A serine at the start of a helix, set between an aspartate and an isoleucine, marked the site studied on this carrier domain-containing protein from Burkholderiales. The binder was a nanobody of 119 residues. All structures and outcomes were computed, with a predicted interface standing in for a binding experiment.

Target: MHAQSAAHFDAFLNLVAQITPVELAADTVSRDSNLASDLMLDSISLISLMALTEEHFGVSFAEHTERIAQLATVGDALDLIESLQAAKV

Starting nanobody: QVQLQESGGGLVQAGGSLRLSCAASGSISGFDFMGWYRQAPGKLRELVAAIDNDGRTVYADSVKGRFTISRDNAKNTVYLQMNSLKAEDTAVYYCNAMQIRGGKFHLYWGQGTQVTVSS

Here is the predicted structure of the unmutated complex.
């Protein structure tokens, strides 16, 4: 795990907190948390999170639809983000 | 399998209006949300507007009050009404849709339609 992975996790949680109407305790969300069910997000909040994530981390998911389909957990999303940042576009 | 087809793009003078359409090959009620992104040259693709099955909407701050997203389930189509267009709205506009099935995210994109706003 890269040292920047912890910073990415914290930043991702902050984005989720901006969107969800439900208070999430930081210690109840982990890299193993499920993106579709464990973040208390409805459908409109999920697209907002995707957009905020792209903006914050400077990445685009548009060309990676198959990798998006394989995402299950917060950790999977963070690993994808790091992978996209490491690639020189 | 799932196909999204945009239409309605083109050249328009600043202050003008355009309406974009996105027709789906299947029922749009099968998607958890549909929306519009845009990409200007040299920039990342950004969210413009989205609408879910309950009719709830979200808009980018830069388009609030000027753009309206709507849906017509009978025609399996989502619309973006763009009013008071500015040069900064020039971009390729992409329709997208998301279907969540069995905990997996099935993200679909259209091919894009060019909108060019001349001054």
């Amino acid at each position: 795990m890269h040292a920047q992975s912890a910073a990415h996790f914290d930043a991702f949680l902050n984005l989720v907190a901006q969107i969800t109407p439900v208070e999430l305790a930081a210690d109840t969300v982990s890299r193993d948390s499920n993106l579709a069910s464990d973040l208390m997000l409805d459908s409109i909040s999920l697209i907002s999170l995707m957009a905020l994530t792209e903006e914050h981390f400077g990445v685009s998911f548009a060309e990676h639809t198959e990798r998006i389909a394989q995402l299950a957990t917060v950790g999977d999303a963070l690993d994808l983000i790091e992978s996209l940042q490491a690639a020189k576009v | 399998q799932v196909q999204l087809q945009e239409s309605g793009g083109g050249l328009v003078q600043a202050g003008g209006s355009l309406r974009l359409s996105c027709a789906a090959s299947g029922s749009i009620s099968g998607f958890d949300f549909m929306g519009w992104y845009r990409q200007a040259p040299g920039k990342l693709r950004e969210l413009v507007a989205a609408i879910d099955n309950d009719g709830r909407t979200v808009y980018a701050d830069s388009v609030k009050g000027r753009f309206t997203i709507s849906r017509d389930n009978a025609k399996n189509t989502v619309y973006l009404q763009m009013n008071s267009l500015k040069a900064e709205d020039t971009a390729v506009y992409y329709c997208n849709a998301m279907q969540i099935r069995g905990g997996k995210f099935h993200l679909y994109w259209g091919q894009g339609t060019q909108v060019t706003v001349s001054s």

Residues were numbered sequentially along each chain, not by an antibody scheme. In the starting design, which served as the first lead, CDR1 and CDR2 gathered around the target's D42, S43, I44 and I47, while CDR3 reached its L35, A36, M50 and A69.

## Mutant 1

The mutant combining G30D, F33A, D54G and F105Y was predicted to bind on par with the current lead and was not retained. In CDR1, A33 only grazed the target's S43 and I47, which F33 had covered. In CDR3, Y105 traded contacts with target L35, A36 and A69 for packing against L46 and a hydrogen bond to the L41 backbone. Positions 30 and 54 made no lasting contact.

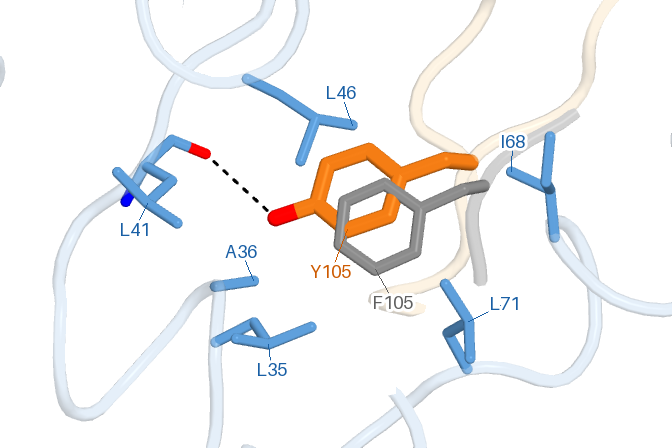
F105Y near target L35, A36, L41 and L46, with the old side chain gray, the new one orange and target residues blue. Here and below, any dashes link polar atoms that lie close in one sampled model; a bond that most other predictions lack is treated as absent in the text.

## Mutant 2

F33G with K104R was flagged for a possible loss of predicted affinity. R104 gained a hydrogen bond to the target's Q70 backbone and contact with A72, but glycine left little of position 33's packing. That loss, or a more flexible CDR1, may have outweighed the gain.

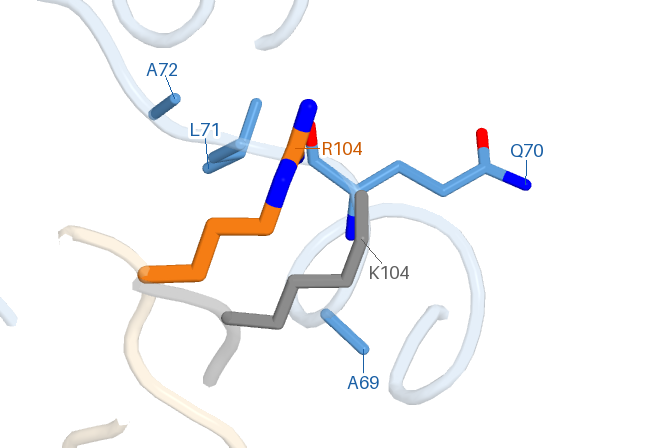
K104R beside target A69, Q70, L71 and A72.

## Mutant 3

With V58F and L107F on the binder, predicted binding went down. F58 added target S48 to its I44 contact, while binder D52 lost I44. F107 kept target M50 but exchanged T65 for I68. The larger rings possibly displaced their neighbours.

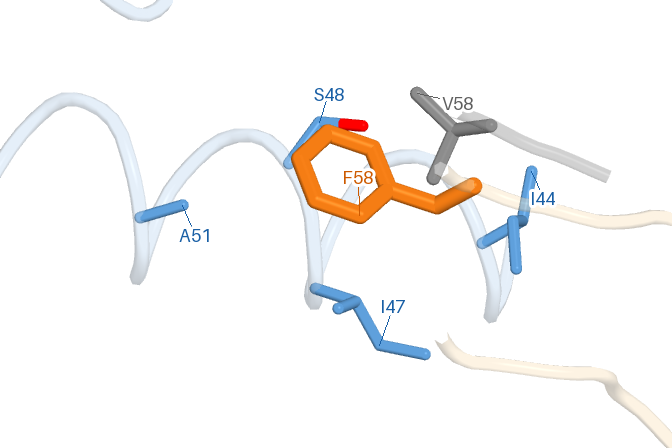
V58F beside target I44, I47, S48 and A51.

## Mutant 4

As a result of D32T, F33D, D52I and G103D, predicted affinity fell sharply. No reliable complex emerged. D33 put a charge where a ring had met the target's nonpolar I47, and I52 could not reproduce D52's hydrogen bond to target S43; either might have contributed.

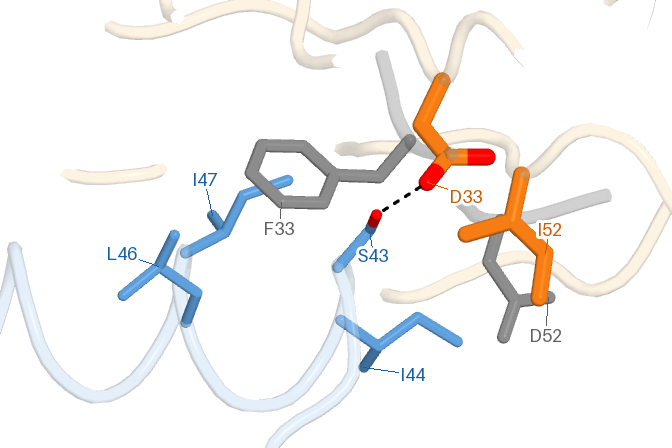
F33D and D52I near target S43, I44, L46 and I47.

## Mutant 5

Against the current lead, A50I, I51V, R56M and F105W together were predicted to be far weaker. The model could not place this mutant convincingly. Methionine could not maintain R56's salt bridge with target D42, and the added bulk at 50 and 105 may have fitted poorly.

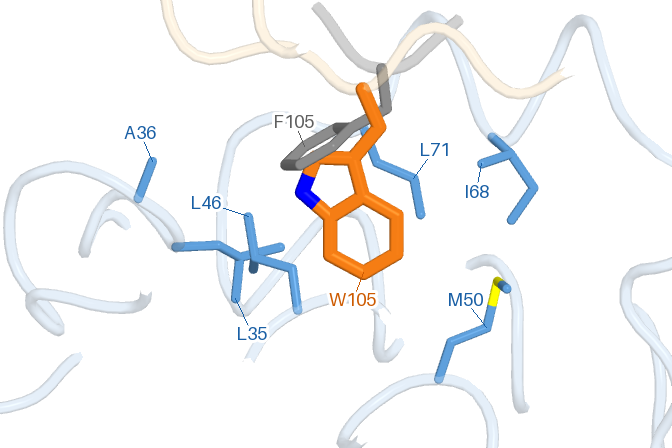
F105W among target L35, A36, L46, M50, I68 and L71.

## Mutant 6

The F33K and F105L variant was expected to bind far more weakly, and again lacked a trustworthy pose. Lysine brought charge to a position facing target I47, while leucine shrank the side chain beside L35 and A36. Their effects could not be separated.

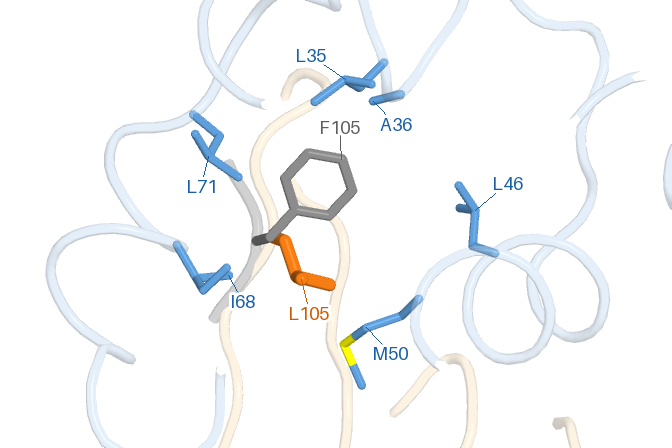
F105L, laid onto the earlier design's pose, near target L35, A36, L46 and L71.

## Mutant 7

I51V, N96D, G103F and K104N were flagged for a large predicted loss. The binding mode was unresolved, and the original residues had only brushed the target, so contacts explained little. Replacing G103 may have restricted the CDR3 backbone.

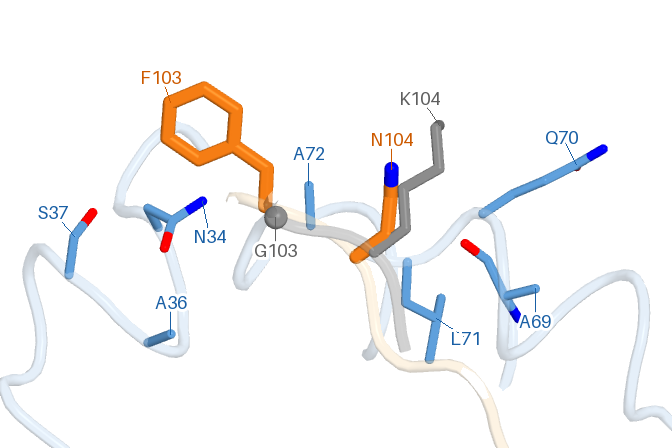
G103F and K104N near target N34, A36, Q70 and L71.

## Mutant 8

With F33A, M98L, K104R and F105Y, predicted binding rose, and all four were carried forward in a new lead. L98 met the target's S43, L46 and I47, where methionine had made no steady contact, perhaps covering surface that A33 vacated. Y105 lay against target L35 and L46, hydrogen-bonded to the A36 backbone and kept its backbone bond with A69. R104 bonded to the target's Q70 backbone. Only M98L was new to the series, making it a plausible but unisolated contributor.

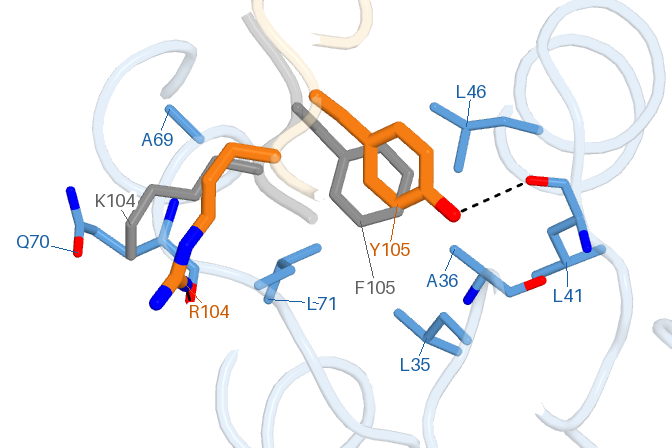
F105Y and K104R near target L35, A36, L46 and Q70.

## Mutant 9

Following A33L and Y105G, modelled affinity dropped steeply. No dependable pose was found. Glycine removed the side chain that had engaged target L35, A36 and L46, a likely cost, although leucine at 33 might also have crowded L98.

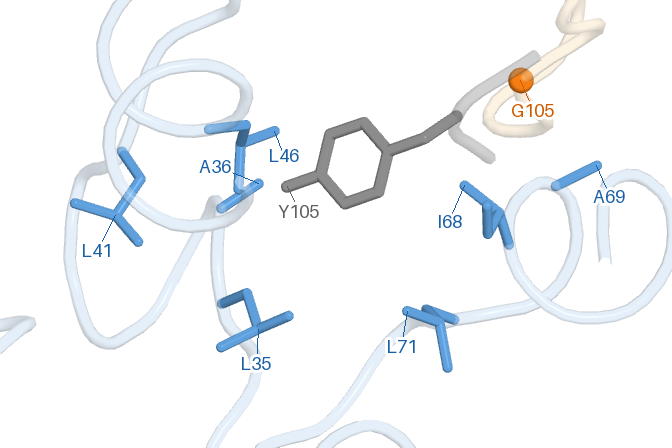
Y105G near target L35, A36, L41 and L46.

## Mutant 10

Relative to the current lead, R104S, Y105F, H106G and L107F were computed to be much weaker. S104 lost the hydrogen bond to target Q70, F105 lost those to A36 and A69, and G106 made no stable contact. F107 retained target M50 and I68 and gained a backbone bond to T65, evidently too little to compensate.

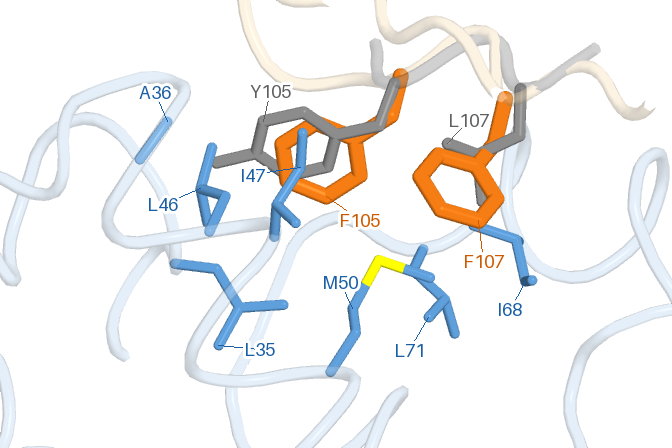
Y105F and L107F near target L35, L46, M50, I68 and L71.

## Mutant 11

The D32R and I51T variant was predicted to bind far more weakly. R32 lay closer against target S43 than aspartate had, and T51, like isoleucine, only skimmed I44. These contacts did not account for the decline.

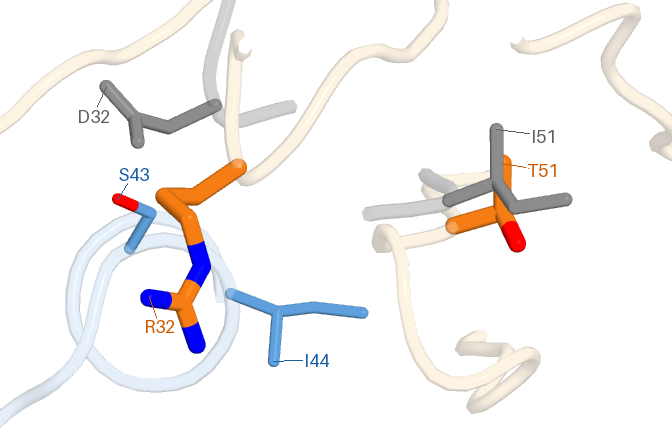
D32R and I51T beside target S43 and I44.

## Mutant 12

D52G with R56Y was flagged for a large drop in predicted affinity. G52 nearly lost target I44. Y56 reached that residue instead, but gave up the salt bridge with D42, suggesting that nonpolar packing was a poor replacement for the charge pair.

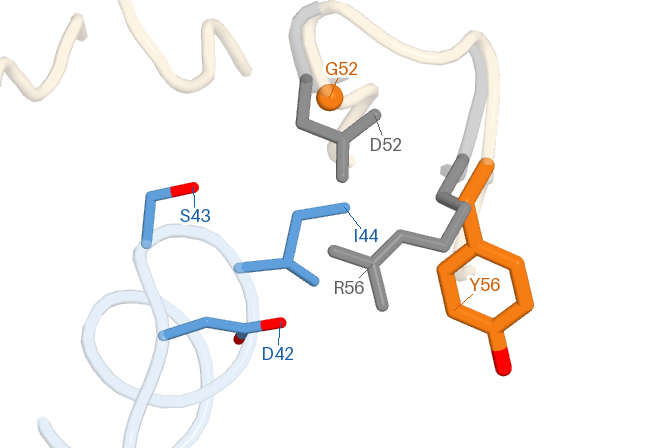
R56Y and D52G beside target D42, S43 and I44.

## Mutant 13

With D52Y and Y105W, predicted binding was far lower. The complex could not be modelled with confidence. Both substitutions enlarged side chains already touching the target, at I44 and at L35 and L46 respectively, so crowding was plausible.

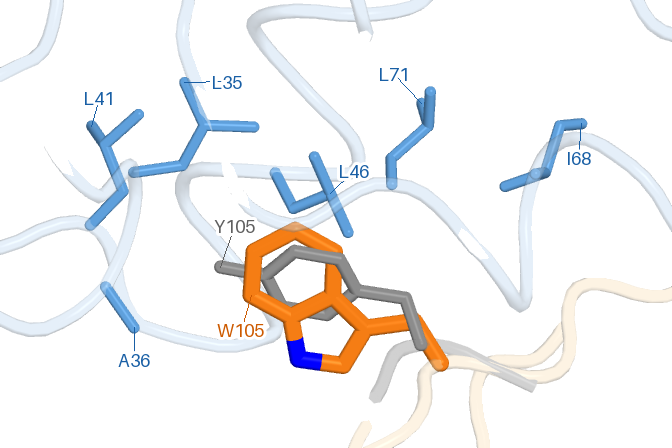
Y105W among target L35, A36, L41, L46, I68 and L71.

## Mutant 14

As a result of S29F and Y105L, predicted affinity increased, and both were carried forward. Position 29 made no steady contact before or after. L105 nestled against target L35, A36 and L46, and its backbone bonded with L71 rather than A69, which now paired with binder L107. The smaller hydrophobe may have let CDR3 settle differently along the target's strand. Leucine had also appeared in mutant 6, so its value apparently depended on the surrounding residues.

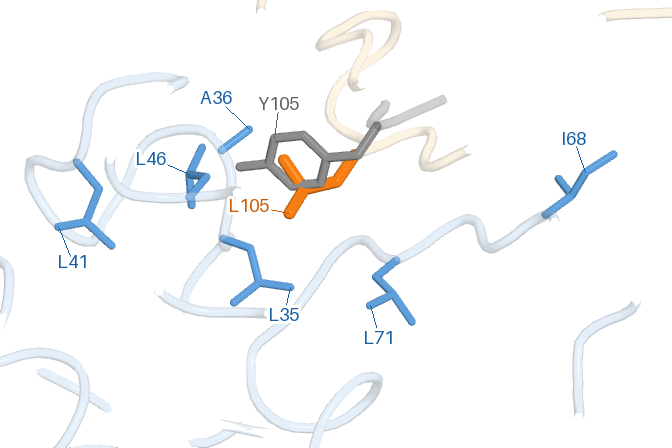
Y105L among target L35, A36, L41, L46, I68 and L71.

## Mutant 15

Compared with the current lead, L105Y with L107F was predicted to be weaker. Y105 hydrogen-bonded to the target's A36 and L41 backbones, and F107 spread over L46, M50, T65 and I68. However, both backbone pairings, with target L71 and A69, disappeared, which probably mattered more.

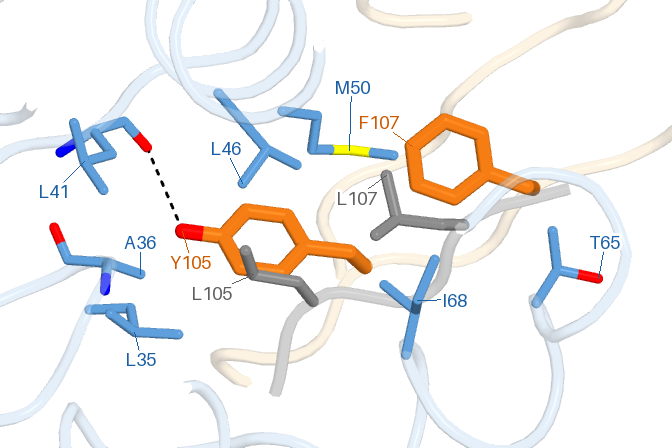
L105Y and L107F near target A36, L41, L46, M50 and I68.

## Mutant 16

The V58I, N96D, L98H and I100Y variant was expected to bind much more weakly. D96 withdrew from target I47, H98 kept S43, Y100 moved from S43 to A36, and I58 added S48. Binder D32 lost its backbone bond to target S43. Polar residues at 96 and 98 could not be blamed separately, but a charge beside I47 was plausibly costly.

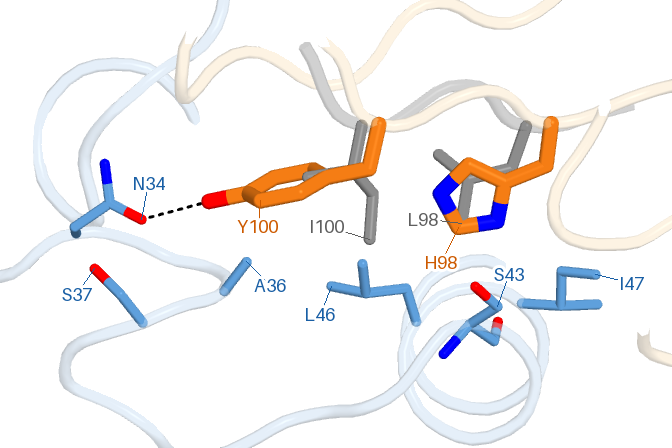
L98H and I100Y near target A36, S43, L46 and I47.

## What the predictions favored

Mutant 14 was the best design overall, differing from the start by S29F, F33A, M98L, K104R and F105L. Its predicted interface was moderately confident.

Final nanobody: QVQLQESGGGLVQAGGSLRLSCAASGSIFGFDAMGWYRQAPGKLRELVAAIDNDGRTVYADSVKGRFTISRDNAKNTVYLQMNSLKAEDTAVYYCNALQIRGGRLHLYWGQGTQVTVSS

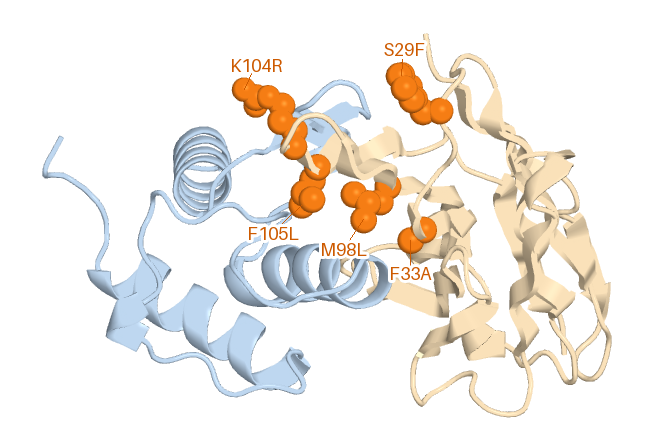
The final complex, with the target pale blue, the binder pale orange and side chains differing from the start as orange spheres.

The predictions favored a CDR3 running along the target's R67 to L71, with backbone hydrogen bonds from binder L105, L107 and W109. Leucine suited position 105, facing target L35, A36 and L46, and position 107, facing M50, while R104 lay against L71 and A72. At the target's S43 helix, they favored leucine at binder 98, alanine alongside it at 33, neutral N96 beside I47, and D52 and V58 against I44. D32 bonded to target S43 through its backbone, and R56 supplied the positive charge for D42.

They disfavored charge at binder 33 or 96, replacement of D32, D52 or R56, glycine or tryptophan at 105, and phenylalanine at 107. Since every substitution was tested alongside others, these preferences remained inferences.